The starting design was a nanobody whose three binding loops lay across a site made largely of β-strands on a DUF6265 domain-containing protein from Gemmatimonadota.

Target sequence, possibly a single domain of the protein: MRHGTSLSIAFAMVVLGAAATPRLADSPPDSPIAKLGWLAGCWERTAGNRIVEEQWTRPRGRTMLGMSRTVVGDSTITYETMRIYERGTSLVYAAAPSGQAPAEFVAEAPTDTLAVFSNLAHDFPQRVIYRKGRADSLFARVEGISRGVLRGSDFRMARVACVG

Starting nanobody: QVQLVESGGGLVQPGGRLRLSCAASGFFDDIYLMQWYRQSPGTERELVAAIFIGDGSTDYGDSVKGRFTISRDNAKTTVYLEMNSLKPEDTATYYCSAKIFLRTYWGRGTQVTVSS

Residues are numbered sequentially along each chain, not by an antibody scheme. CDR1 lay against the target's Arg45, Arg50 and Phe124, and CDR2 against its Ser146, Arg147 and Arg151. CDR3 covered a hydrophobic patch around the target's Val128, Val142 and Phe155 and reached the polar surface near Glu80. All structures and outcomes described here were computed, and no binding was measured. Each trial made replacements in the running best, initially this design, and was compared with it.

Trial 1 combined F28W and F101N. The binder's Phe28 had no lasting contact, while Phe101 rested on the target's Val128, Ala140, Val142 and Phe155. Predicted binding was much weaker. No reliable pose emerged, but a small polar amide was probably a poor partner for that hydrophobic patch.

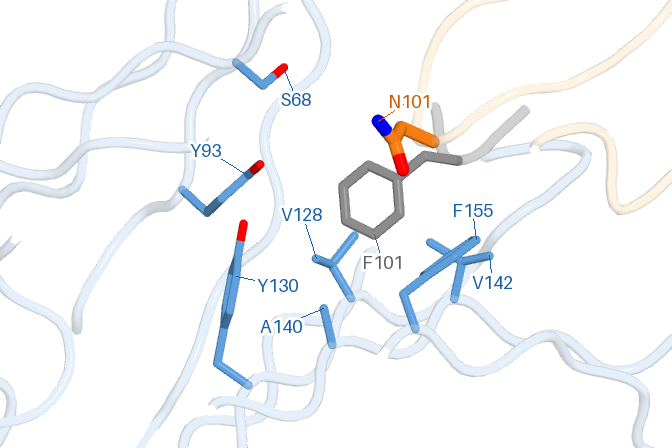
F101N, with the old side chain gray, the new one orange and target residues, including Val128, Val142 and Phe155, blue. Only one of the repeated predictions is pictured each time, with dashes for its possible hydrogen bonds; some don't hold up in repeat predictions, and the text doesn't count them.

Trial 2 made F27D and D59L. The binder's Phe27 lay against the target's Arg50 and Ile77, and Asp59 hydrogen-bonded to Ser146 and formed a salt bridge with Arg147. The variant came out far behind in the prediction. Asp27 paired with Arg50 but left Ile77, and Leu59 only grazed its neighbors. The new salt bridge apparently could not repay the lost packing and polar bonds.

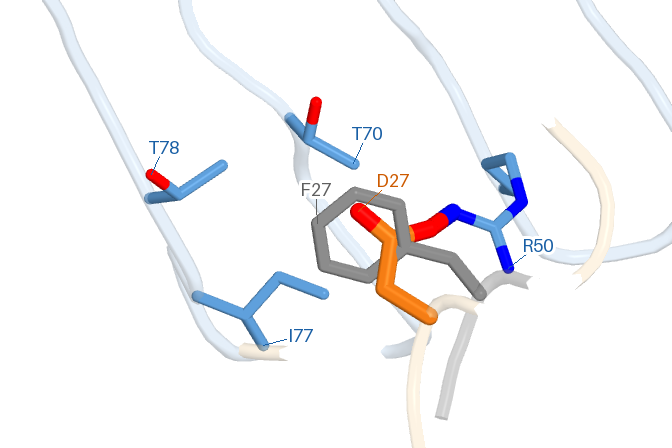
F27D beside the target's Arg50 and Ile77.

Trial 3 brought L102V and R103G into CDR3. Leu102 touched the target's Tyr93, Phe105, Pro125 and Val128. Arg103 formed a salt bridge with Glu80, lay on Pro97 and hydrogen-bonded to Thr78, Tyr79 and Ser98. The pair was predicted to weaken binding. Val102 kept only Tyr93 and Val128, and Gly103 made little contact. Reduced packing and a more flexible loop may both have contributed.

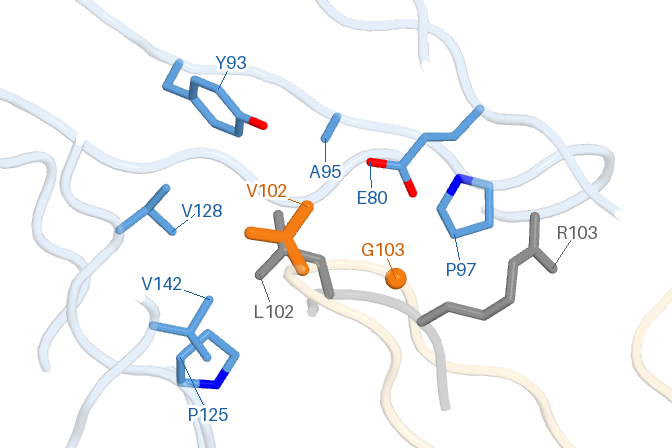
L102V and R103G among the target's Glu80, Tyr93, Pro97 and Val128.

Trial 4 joined Y32Q, F52T and R103S. Besides Arg103 with its polar network, these replaced Tyr32, which touched the target's Phe124, Val142, Ser153 and Phe155, and Phe52, which touched Phe124, Ser146 and Arg151. The design was predicted to bind far more weakly. Gln32 retained only Ser153, while Thr52 and Ser103 hydrogen-bonded to Arg151 and Glu80 respectively. Withdrawing both rings from Phe124 was a plausible cost.

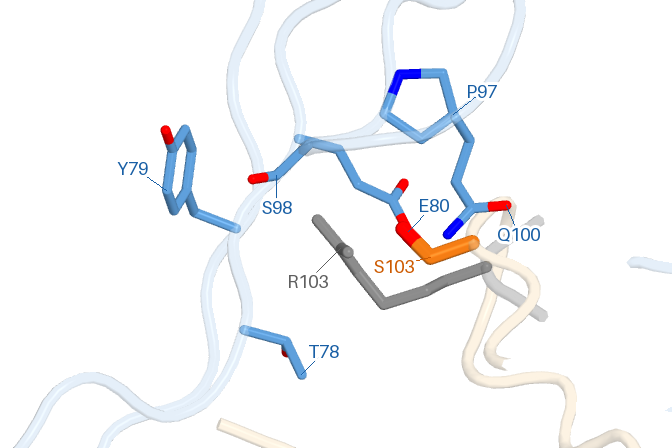
R103S near the target's Thr78, Glu80 and Pro97.

In trial 5, F101L and Y105N replaced the binder's ring on the hydrophobic patch and a tyrosine that merely brushed the target's Thr78. They were predicted to impair binding severely. Asn105 still brushed Thr78, but Leu101 made only glancing contacts, suggesting that the patch needed a broad side chain as well as a hydrophobic one.

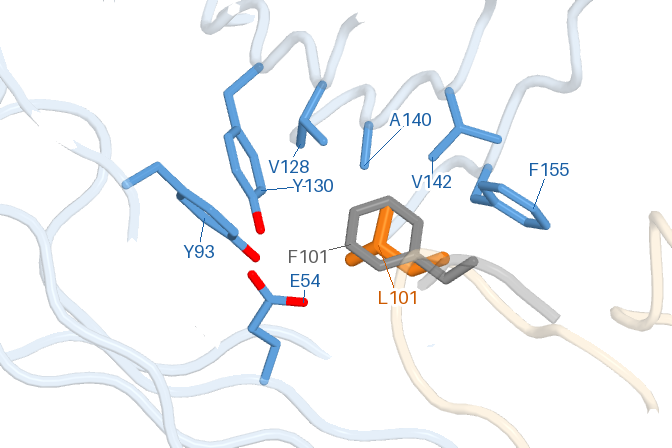
F101L facing the target's Tyr93, Val142 and Phe155.

Trial 6 paired D30T with L102F. The binder's Asp30 had a salt bridge to the target's Arg45, and Leu102 sat among Tyr93, Phe105, Pro125 and Val128. Predicted binding was far weaker, and the pose was uncertain. Loss of the charge, crowding by the larger ring, or both could have been responsible.

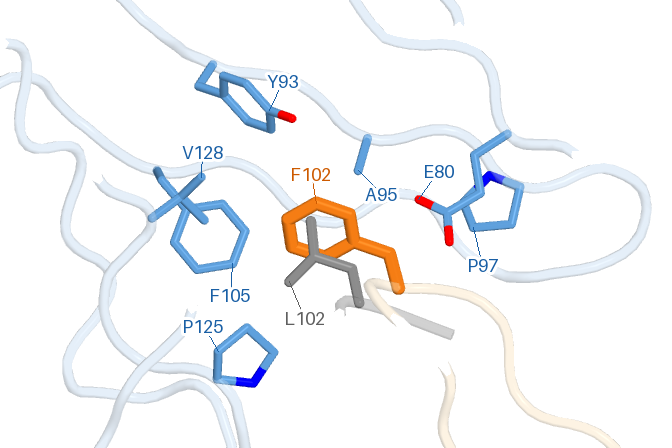
L102F among the target's Tyr93, Phe105, Pro125 and Val128.

Trial 7 introduced F52A and T104L. The binder's Phe52 lay against the target's Phe124, Ser146 and Arg151, and Thr104 bonded to Gln100 through its backbone. This variant fell far behind in the prediction and could not be placed reliably. Alanine would have left most of the ring's space empty, though leucine may also have disturbed CDR3.

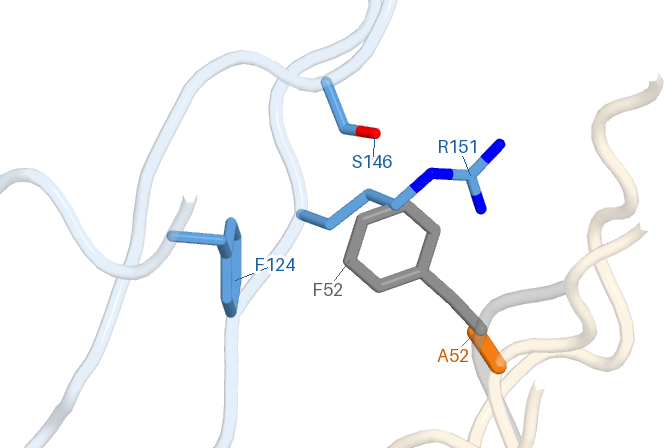
F52A beside the target's Phe124, Ser146 and Arg151.

Trial 8 made D29T and R103P, replacing the binder's salt-bridge partners for the target's Arg50 and Glu80. The design was predicted to bind more weakly. Thr29 hydrogen-bonded to Arg50, and Pro103 touched only Pro97. The lost charge pairs or proline's constraint on the backbone might explain the decline.

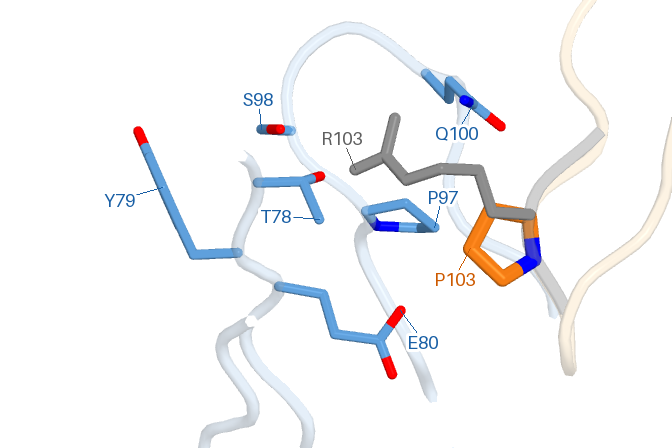
R103P near the target's Glu80 and Pro97.

Trial 9 combined D30S, R103K and T104S, at binder positions that engaged the target's Arg45, the Glu80 region and Gln100 respectively. Predicted binding was weaker. Ser30 hydrogen-bonded to Arg50 instead, Lys103 held Pro97 and Ser98 but missed Glu80, and Ser104 kept the backbone bond. The binder's Phe52, Phe101 and Leu102 also shed contacts, so even mild replacements seemed to loosen the wider fit.

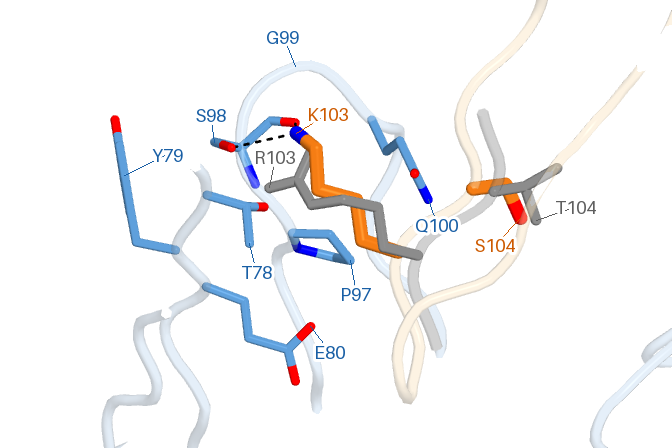
R103K and T104S alongside the target's Glu80, Pro97, Ser98 and Gln100.

Trial 10 made G26M and Y32T in CDR1. Gly26 scarcely reached the target's Arg50, while Tyr32 spanned Phe124, Val142, Ser153 and Phe155. The pair was predicted to improve binding, and both replacements entered the running best. Met26 made a backbone hydrogen bond to Arg50. Thr32 gave up Val142 and Phe155 but kept Phe124, touched Gly152 and hydrogen-bonded to Ser153. A short hydroxyl-bearing side chain appeared to suit this strand, although Met26 may have shared the credit.

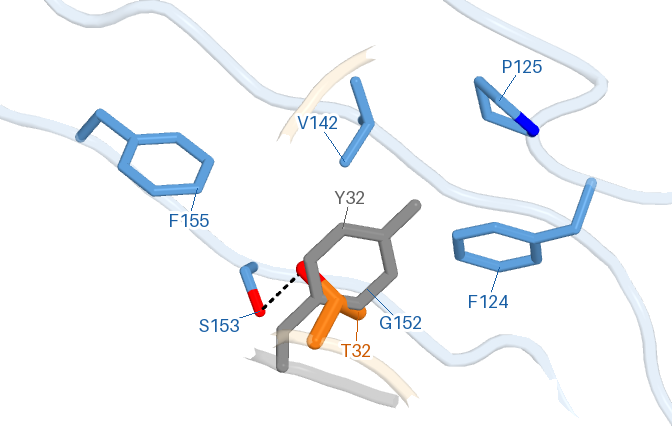
Y32T beside the target's Phe124, Gly152 and Ser153.

Trial 11 introduced L33S and S57N. The binder's Leu33 rested on the target's Phe124, and Ser57 hydrogen-bonded to Arg151. They were predicted to weaken binding greatly. Ser33 had no persistent contact, Asn57 touched Arg151 without the hydrogen bond, and the binder's Arg103 lost its salt bridge to Glu80. Uncovering Phe124 was a likely part of the cost.

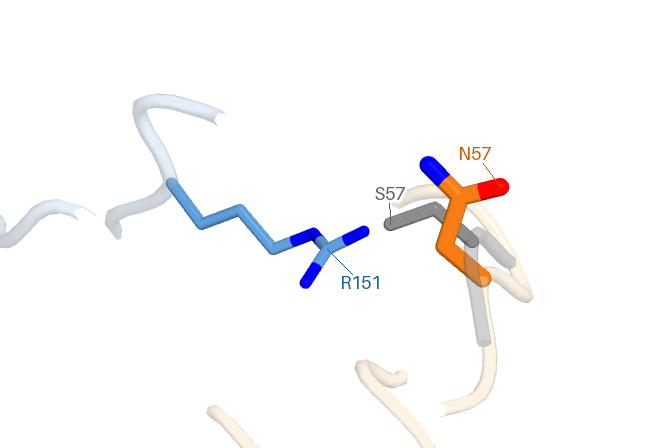
S57N next to the target's Arg151.

Trial 12 paired S57Y with F101W, replacing the serine bonded to the target's Arg151 and the phenylalanine on its hydrophobic patch. The variant was predicted to bind more tightly and became the running best. Tyr57 lay against Arg151, while Trp101 kept the old ring's contacts and added Tyr130 and Arg141. The larger indole probably filled the patch better, and aromatic rings often pack well against arginine, so either could have helped.

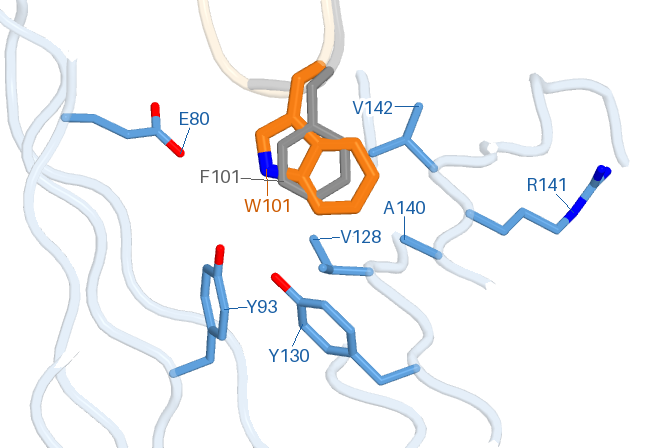
F101W among the target's Val128, Tyr130, Ala140, Arg141 and Val142.

Trial 13 made T32K and D59S. The binder's Thr32 sat against the target's Phe124, Gly152 and Ser153, and Asp59 paired with Arg147. The result came out far behind in the prediction. Lys32 found no stable partner, Ser59 touched Arg147 without a salt bridge, and Trp101 lost Tyr130. Adding a positive charge and removing a negative one probably suited this arginine-rich surface poorly.

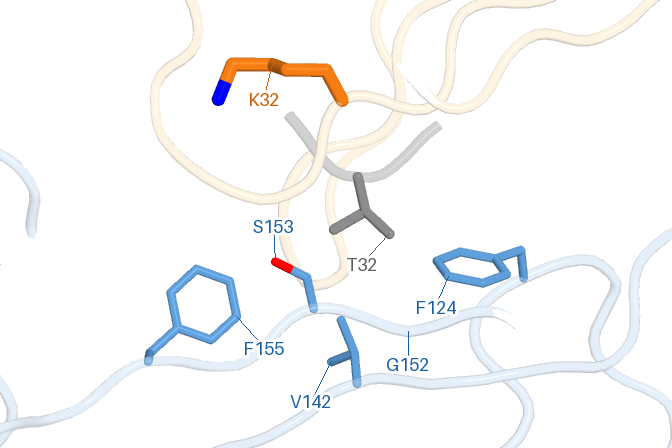
T32K near the target's Phe124, Gly152 and Ser153.

Trial 14 combined L33I and F52Y, at binder positions that both touched the target's Phe124. Predicted binding was essentially unchanged, and neither was kept. Ile33 still met Phe124, Tyr52 held only Ser146 and Arg151, and the binder's Lys99 gained a salt bridge to Asp123. Preserving size and chemical character apparently made the pair tolerable.

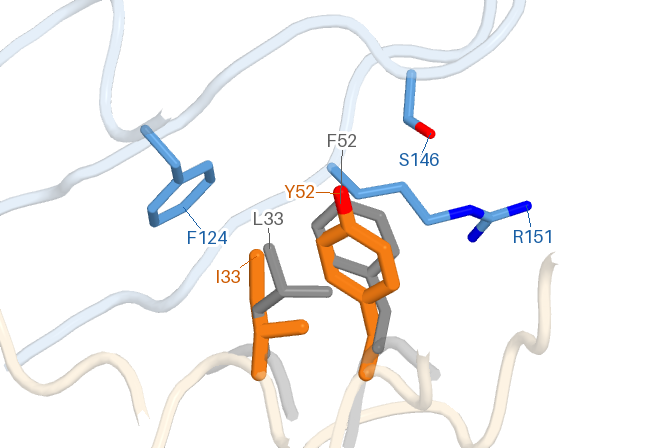
F52Y and L33I around the target's Phe124, Ser146 and Arg151.

Trial 15 placed I100Y, L102V and R103A in CDR3. Ile100 had no regular contact, and Leu102 touched the target's Tyr93, Phe105, Pro125 and Val128. By now Arg103 merely lay against Pro97 and Gln100. The variant came out ahead in the prediction, and all three replacements were carried forward. Tyr100 packed against Thr78 and hydrogen-bonded to Thr70, Val102 met Pro97, Phe105 and Pro125, and Ala103 kept Pro97. The binder's Lys99 paired with Asp123. Unlike in trial 3, shortening these side chains came with a new anchor and removed no salt bridge, which may explain the difference.

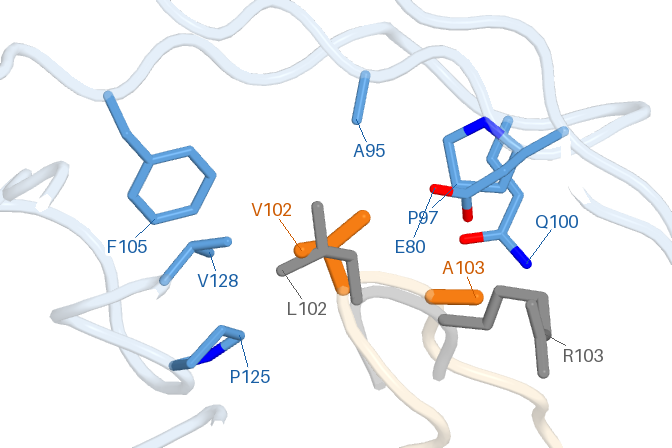
L102V and R103A beside the target's Pro97, Phe105 and Pro125.

Trial 16 made Y57L, Y100F and Y105Q. The binder's Tyr57 lay on the target's Arg151, while Tyr100 and Tyr105 hydrogen-bonded to Thr70 and Thr78 respectively. Predicted binding was weaker. Leu57 still touched Arg151, but Phe100 and Gln105 only skimmed the target. The loss of both bonds suggested that the tyrosine hydroxyls helped seat CDR3.

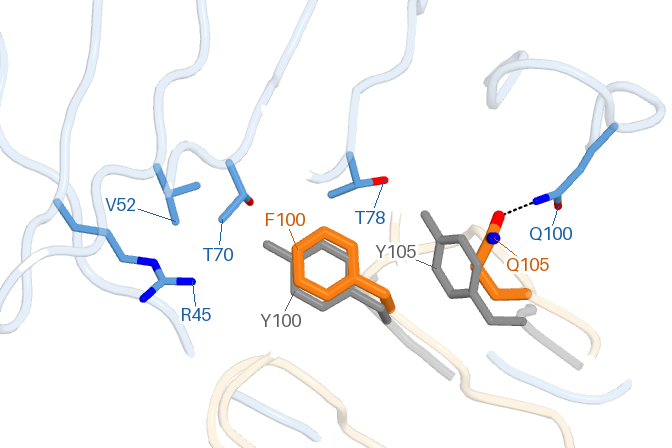
Y100F and Y105Q near the target's Thr70, Thr78 and Gln100.

Trial 17 joined K99V and W101N. The binder's Lys99 paired with the target's Asp123 and lay on Phe124, while Trp101 covered the hydrophobic patch and hydrogen-bonded to Tyr93. The variant was predicted to bind much more weakly, with no dependable pose. As in trial 1, asparagine probably could not stand in for the ring, and the lost lysine may have added to the cost.

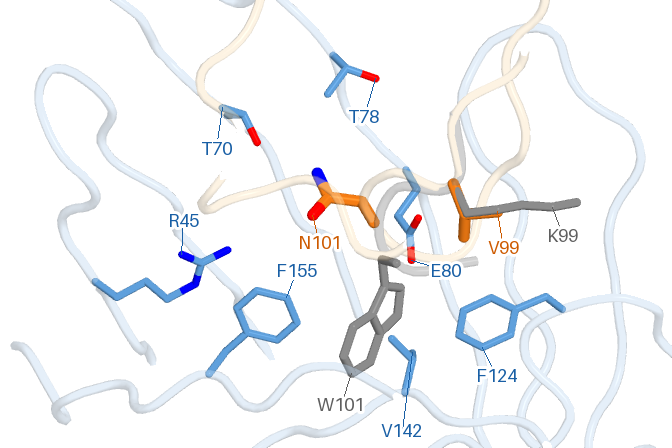
W101N and K99V, laid onto the earlier design's pose, with the target's Phe124, Val142 and Phe155.

The best design overall was that of trial 15, carrying G26M, Y32T, S57Y, I100Y, F101W, L102V and R103A. It was predicted to bind much more tightly than the start, with a confidently modelled interface.

Final nanobody: QVQLVESGGGLVQPGGRLRLSCAASMFFDDITLMQWYRQSPGTERELVAAIFIGDGYTDYGDSVKGRFTISRDNAKTTVYLEMNSLKPEDTATYYCSAKYWVATYWGRGTQVTVSS

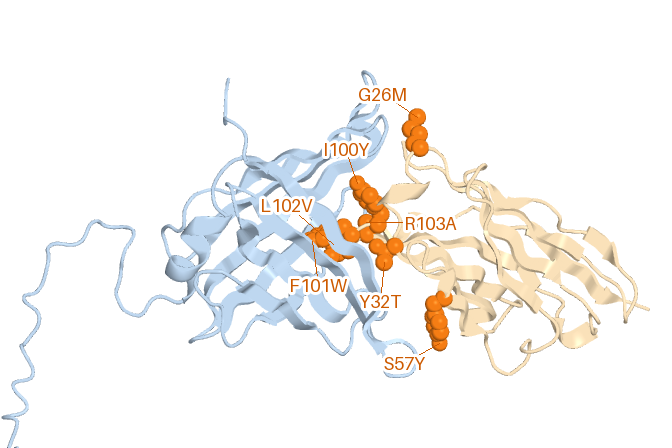
The whole final complex, with the target pale blue, the binder pale orange and side chains that differ from the start as orange spheres.

Because replacements always came in groups, the preferences of single positions remained inferences. The predictions favored a large aromatic at binder position 101, with tryptophan spanning the target's patch from Val128 to Phe155. Beside it they favored Tyr100 and Tyr105 bonding to the target's Thr70 and Thr78, and, in that setting, compact Val102 and Ala103 against Pro97. Around the target's Phe124 they favored an aliphatic residue at binder position 33, an aromatic at 52 and threonine at 32, bonded to Ser153. At the edges, the favored design set Met26 and Phe27 against the target's Ile77 and Tyr57 against Arg151. It also matched charges, with the binder's Asp30 facing Arg45 and Arg50, Asp55 facing Arg151, Asp59 facing Arg147 and Lys99 facing Asp123. The predictions disfavored designs with smaller side chains at 33, 52 or 101, long flexible polar ones at 32, phenylalanine at 102, or neutral residues in place of Asp30 or Asp59.